# Designing a minibinder for a RES family NAD+ phosphorylase

The target is a bacterial RES family NAD+ phosphorylase.

Target sequence: MAGFDPISVTHAEPSALDATGYRNQARGFDPRSGEGARRFGGRFNPPRSFPVLYLCTTRSCAIAELTRQADRQSIDVAQLLPRELPKVHADLTDVIDLTDDATLAARGIAAADVVRDDHRLTRQVGEAVYEQRLQAILTPSATGVDNVLAIFPENLAGSVLETELIEVWATIQDLGT

Starting binder: KEEEFKKKIEEMKEKQDKKNTEEIHEELLKELKKEFKGDKEIFMKLQKLMILSFGGGGVDVDDNDDYFYNRD

In silico complex, binder last:
Amino acid sequence: MAGFDPISVTHAEPSALDATGYRNQARGFDPRSGEGARRFGGRFNPPRSFPVLYLCTTRSCAIAELTRQADRQSIDVAQLLPRELPKVHADLTDVIDLTDDATLAARGIAAADVVRDDHRLTRQVGEAVYEQRLQAILTPSATGVDNVLAIFPENLAGSVLETELIEVWATIQDLGT
Amino acid sequence: KEEEFKKKIEEMKEKQDKKNTEEIHEELLKELKKEFKGDKEIFMKLQKLMILSFGGGGVDVDDNDDYFYNRD
Repeated sequence: MAGFDPISVTHAEPSALDATGYRNQARGFDPRSGEGARRFGGRFNPPRSFPVLYLCTTRSCAIAELTRQADRQSIDVAQLLPRELPKVHADLTDVIDLTDDATLAARGIAAADVVRDDHRLTRQVGEAVYEQRLQAILTPSATGVDNVLAIFPENLAGSVLETELIEVWATIQDLGT
Repeated sequence: KEEEFKKKIEEMKEKQDKKNTEEIHEELLKELKKEFKGDKEIFMKLQKLMILSFGGGGVDVDDNDDYFYNRD
């Protein structure tokens, strides 16, 4: 363990966030569903755990995240196409902000630990935040391009996710501009 | 063969929708175990391709997870 207690993250003051996010997803998925992450895991949740909806805060982040996932696994990104890009709006009340340097410093968290490929620490953070019924974690993208918002759908408590499919990426050219 | 399995993934993408994603994943996993159980490196590579292809957005594969390689 890196010498901090992941539960201490839940002691940070949560903040409200009126968020718009972008989700790169395979065709046919419900953009409100965190079931893919529940089954296979993500940065803040282990496989076979709880739903998490991972959004990029910008279109550029979504492209960078897709490209990074392919590159990490030595997969040609074309093999992951086609992808859908829904836009998701969420009015959140209880967000833990891991992009905030003061929060990280107060908890003894190195910024690099939040974006590591080894998810063990961040999954402990995600479990602690989820168990405290908080709604989301805002975090830097591991790509270095803007941020990721990890939403816990089971904790939304009446907050509504509004969605609109805005793009379909069928070819590599669609990942450009 | 690895390339034949990749072609099957592409065929299943054409058939995918929300209702059959789990069935597609389970069918592919059975074939993966049958064809590649003896080669962990290729197994894990193809499994990660399956997960990213059919797992929805935001799935981030952890290099330390063995997912389904050692499961029945």

Every structure and binding outcome here is a computed prediction, not a laboratory measurement.

## The binder's tail and helices

Q: Binder Asp65 forms a salt bridge with target Arg123, and binder Phe68 rests against target Phe40. What do Asp65→Glu and Phe68→Ile do?

A: The design scores about level with the start, which remains the current lead. Glu65 only grazes target Pro47, and Ile68 has no lasting partner, suggesting that neither original contact is essential.

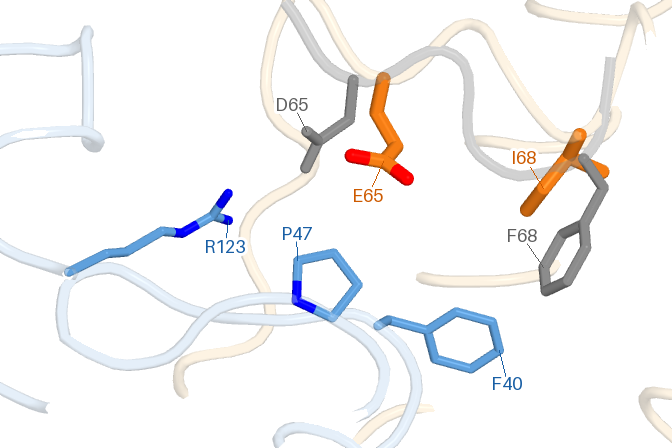
Asp65→Glu and Phe68→Ile, with old side chains gray, new ones orange, and target Phe40, Pro47 and Arg123 blue. Here and below, any dashes link polar atoms that lie close in one sampled model; the text follows the consensus of the predictions, so the two can differ.

Q: Binder Lys6, in helix 1, brushes target Gln79, while binder Lys48, in helix 3, hydrogen-bonds to target Gln73. How do Lys6→Leu and Lys48→Glu fare?

A: The calculation disfavors them. It finds no reliable placement for the binder, so contacts cannot explain the loss.

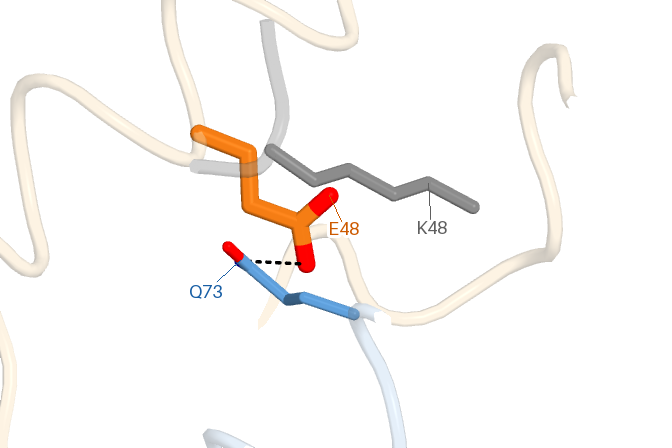
Lys48→Glu beside target Gln73.

## The surface around target Phe29

Q: In helix 2, binder His25 hydrogen-bonds to target Arg39 and touches target Phe40. Binder loop residue Gly56 skims the target's Arg23, Gln25, Phe29 and Arg83. What follows from His25→Tyr and Gly56→Ala?

A: A predicted gain makes this the current lead. Tyr25 lies against target Arg39 and Phe40, and Ala56 against target Arg23, Gln25 and Phe29. The larger ring and added methyl group may both fill space, though their effects cannot be separated.

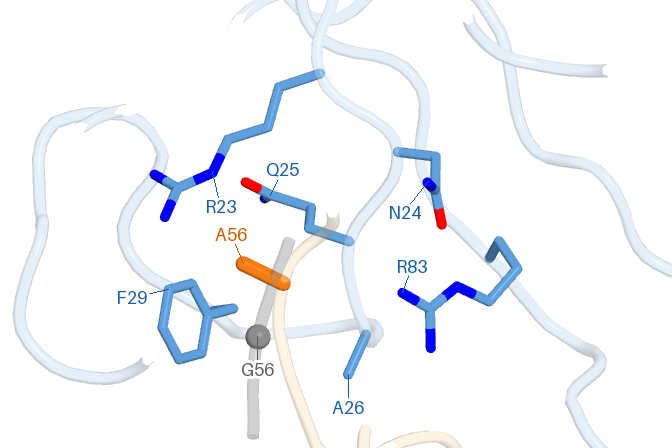
Gly56→Ala among target Arg23, Gln25 and Phe29.

Q: Binder Thr21, in helix 2, lightly touches target Ala26, Arg27 and Phe29. Binder Ser53, in helix 3, sits loosely by target Leu80 and Arg83. What about Thr21→Pro with Ser53→Thr?

A: This design scores above the current lead and replaces it. Pro21 nestles against target Ala26, Gly28 and Phe29, and the Thr53 backbone hydrogen-bonds to target Arg83, although binder Lys48 loses its bond to target Gln73. Proline's nonpolar ring plausibly suits its aromatic neighbor, but either mutation could be responsible.

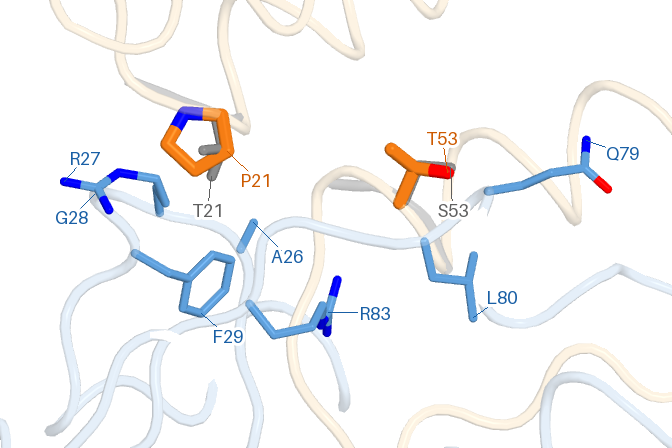
Thr21→Pro and Ser53→Thr with target Ala26, Gly28, Phe29 and Arg83.

## The binder's glycine-rich loop and helix 3

Q: Binder Ala56 contacts target Arg23, Gln25 and Phe29, while binder Gly58 just reaches target Gly41, Gly42, Arg43 and Tyr54. Where do Ala56→Val and Gly58→Met rank?

A: They score far below the current lead. Met58 meets target Tyr54, Cys56 and Glu65, but Val56 makes only faint contacts. The added bulk may keep the loop from seating.

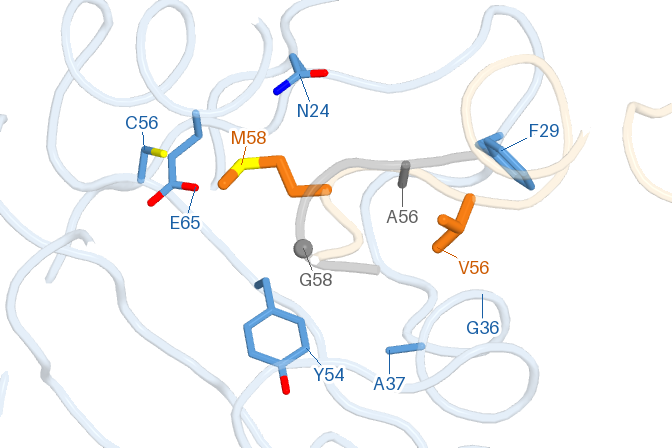
Ala56→Val and Gly58→Met near target Phe29, Tyr54, Cys56 and Glu65.

Q: Binder Thr53 bonds to target Arg83. In the loop, binder Asp60 engages target Gly41, Gly42 and His119 and pairs with target Arg123. What happens with Thr53→Glu and Asp60→Thr?

A: The result is a predicted loss. The binder shifts, and both new residues merely graze the target. Removing a negative charge from an arginine-rich patch is one likely cause.

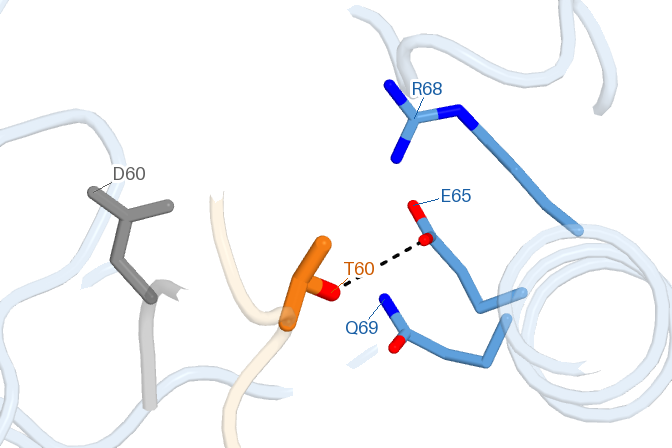
Asp60→Thr near target Glu65, Arg68 and Gln69, with the old binder overlaid on the new pose.

Q: Binder Thr53 holds target Arg83 through its backbone, and binder loop residue Asp63 brushes target Gln73. How do Thr53→Gly and Asp63→Phe compare?

A: The prediction is essentially unchanged, and the current lead stays. Gly53 keeps the backbone bond, which apparently needs no side chain. Phe63 leans on target Gln73, while contacts gained and lost elsewhere may cancel.

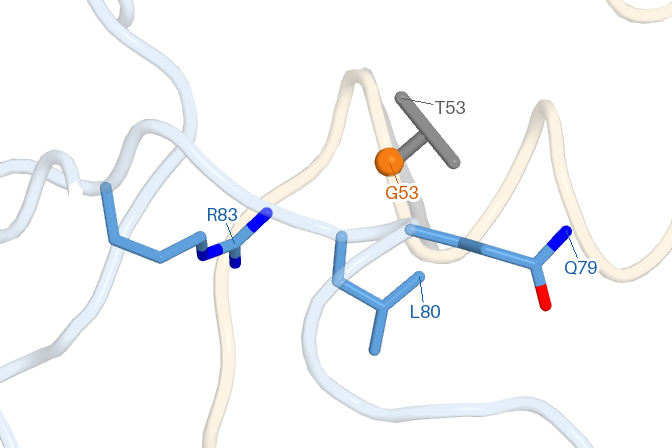
Thr53→Gly beside target Gln79, Leu80 and Arg83.

Q: Binder Lys48 now hardly reaches target Gln73, and binder Gly57 shares a backbone hydrogen bond with target Asn24. What do Lys48→Leu and Gly57→Leu bring?

A: The pair is disfavored by the calculation. Leu48 remains peripheral, while Leu57 keeps the bond and adds contacts that include target Tyr54, Leu55 and Glu65. Binder Asp60 switches from target Arg123 to target Arg68, so the extra packing may disturb the loop.

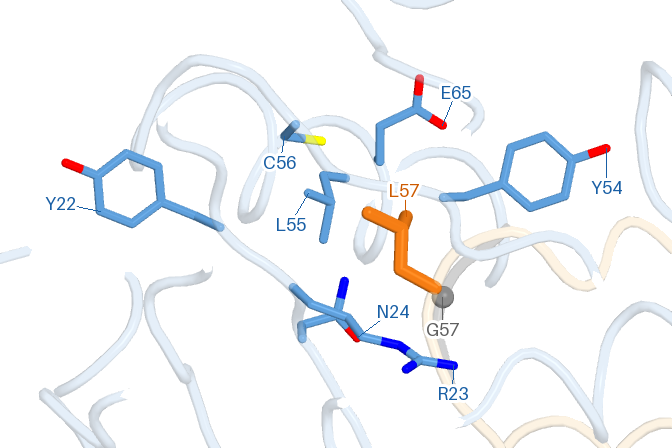
Gly57→Leu among target Asn24, Tyr54, Leu55 and Glu65.

## The edge at target Arg48

Q: In helix 4, binder Tyr67 lies against target Arg48, and binder Phe68 against target Phe40. What is the effect of Tyr67→Glu and Phe68→Glu?

A: The calculation favors this design, which becomes the current lead. Glu67 still touches target Arg48, Glu68 has no stable contact, and binder Asp65 gains a salt bridge to that arginine. Extra negative charge probably suits this basic edge.

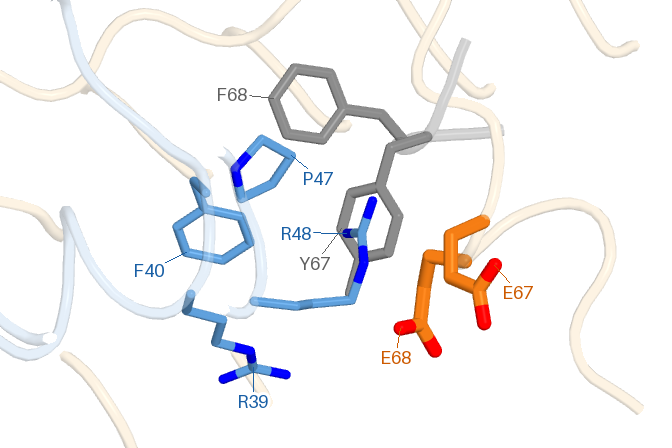
Tyr67→Glu and Phe68→Glu near target Phe40 and Arg48.

## The binder's loop and the contact with target Arg39

Q: Binder Ala56 sits against target Arg23, Gln25 and Phe29. Binder Asp60 hydrogen-bonds to target Gly41 and His119 and now pairs with target Arg72. What comes of Ala56→Met and Asp60→Ile?

A: The predicted loss is large. The binder moves, taking Met56 to target Phe40 and Ile60 to target Tyr54, Glu65 and Val148, and the backbones of binder Thr53 and Gly55 release target Arg83. Hydrophobic contacts seem a poor substitute for this polar network.

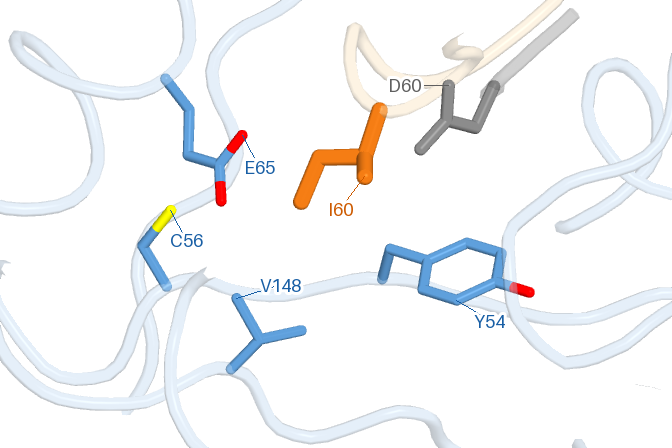
Asp60→Ile near target Tyr54, Glu65 and Val148, with the old binder overlaid on the new pose.

Q: Binder Glu26, in helix 2, forms a salt bridge with target Arg39, and binder Leu49, in helix 3, meets target Ile75. How do Glu26→Ala and Leu49→Lys fare?

A: They are strongly disfavored by the calculation. Neither new residue holds a contact, and the binder shifts. Losing the charge pair, placing lysine by a hydrophobic residue, or both could explain it.

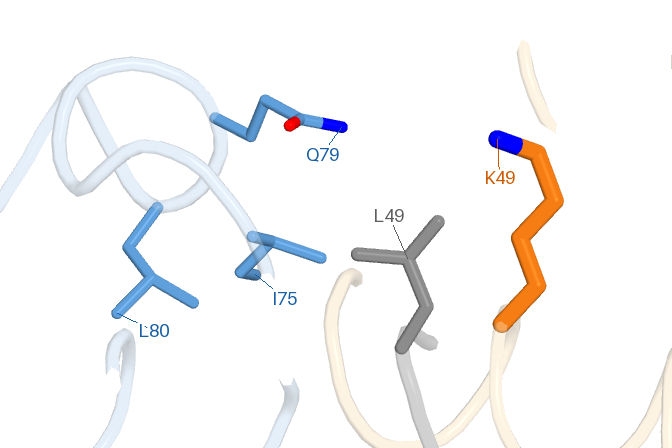
Leu49→Lys with target Ile75, Gln79 and Leu80.

Q: Binder Glu26 pairs with target Arg39, while the backbone of binder loop residue Gly55 bonds to target Ala26 and Arg83. What about Glu26→Asp with Gly55→Tyr?

A: The design roughly ties with the current lead, which is kept. Asp26 preserves the salt bridge. Tyr55 retains the backbone bonds, touches target Phe29, Gly36 and Phe40, and hydrogen-bonds to target Arg39. A ring appears to fit, but the contacts do not explain why no gain follows.

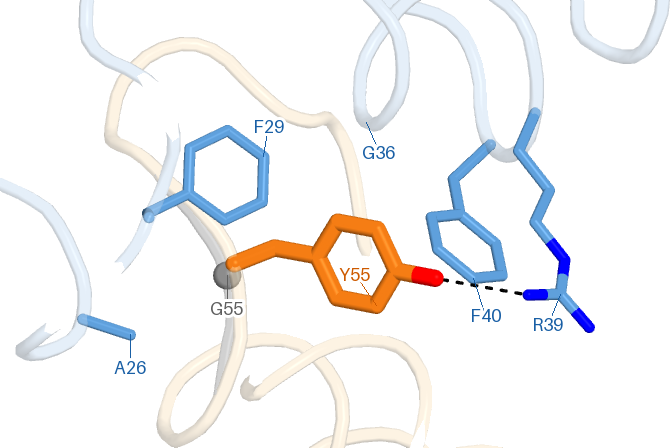
Gly55→Tyr among target Phe29, Gly36, Arg39 and Phe40.

Q: With binder Glu26 bridging to target Arg39 and binder Glu67 touching target Arg48, what do Glu26→Arg and Glu67→Asp do?

A: This design scores far below the current lead. Asp67 gains a salt bridge to target Arg48, but Arg26 finds no steady partner. The likelier cause is the charge reversal, which removes the pairing with target Arg39.

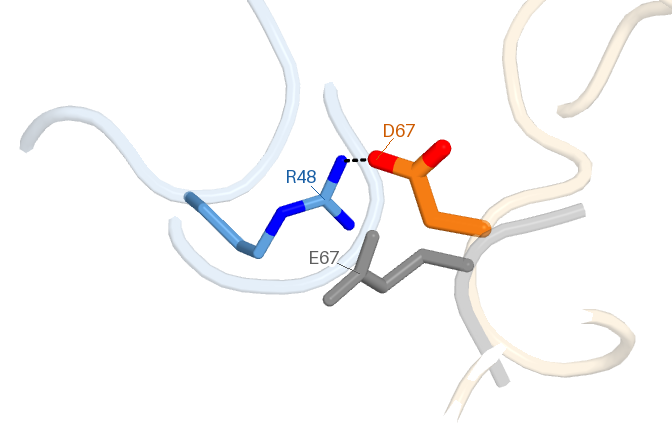
Glu67→Asp beside target Arg48.

Q: Binder Gly55 bonds to target Ala26 and Arg83, and binder Gly58 skims target Tyr54 and its surroundings. Where do Gly55→Asp and Gly58→Ser rank?

A: They bring a predicted loss. Asp55 keeps the backbone bonds and meets target Phe29 and Phe40, Ser58 contacts target Tyr54, and binder Ala56 slips off target Arg23 and Gln25. A charge may be unwelcome among aromatic rings, or binder position 58 may need glycine.

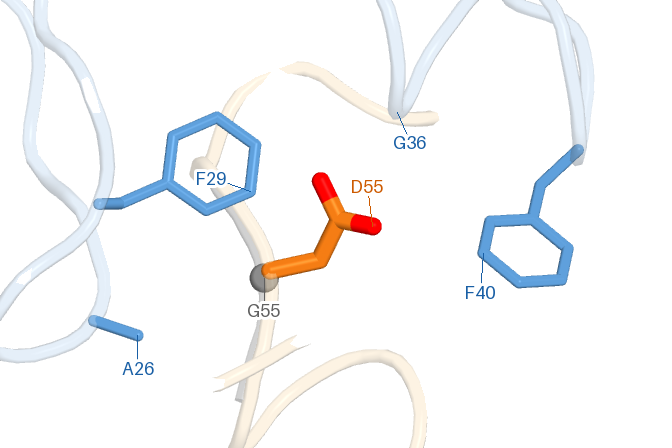
Gly55→Asp near target Ala26, Phe29 and Phe40.

Q: Binder Glu26 and Asp60 form salt bridges with target Arg39 and Arg72, respectively. What follows from Glu26→Tyr and Asp60→Arg?

A: The calculation heavily disfavors the design and yields no dependable pose from which to read contacts. Removing both acids while adding positive charge near target arginines is a plausible cause.

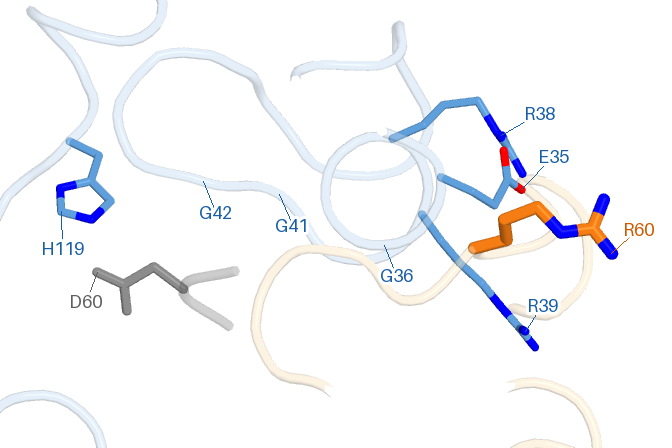
Asp60→Arg near target Arg39, Gly41 and His119, with the variant overlaid on the earlier design's pose.

## The whole interface

The best design carries His25→Tyr, Gly56→Ala, Thr21→Pro, Ser53→Thr, Tyr67→Glu and Phe68→Glu, and it scores far above the start.

Its sequence: KEEEFKKKIEEMKEKQDKKNPEEIYEELLKELKKEFKGDKEIFMKLQKLMILTFGAGGVDVDDNDDEEYNRD

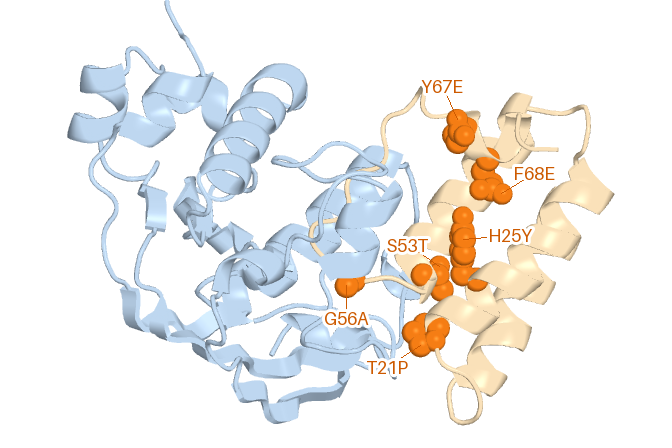
The final complex, with the target pale blue, the binder pale orange, and side chains that differ from the start as orange spheres.

Because the mutations come in pairs, preferences at single positions are inferences. The predictions favor acids facing the target's arginines: binder Glu26 (or Asp), Asp60, Asp62 and Asp65 pair with target Arg39, Arg72, Arg123 and Arg48, respectively, with glutamates nearby at binder positions 67 and 68.

They also favor close nonpolar packing: binder Pro21 and Ala56 on target Phe29, binder Tyr25, Ile51 and Val59 on target Phe40, and binder Leu49 and Leu52 on target Ile75 and Leu80. Backbone bonds to target Asn24, Ala26 and Arg83 anchor the binder's loop, which scores best with alanine at 56 and glycine at 57 and 58, although 55 tolerates tyrosine.

In the binder, the predictions argue against further bulk at 56 to 58, a charge at 49 or 55, replacing Lys48, and especially giving up the acids at 26 and 60.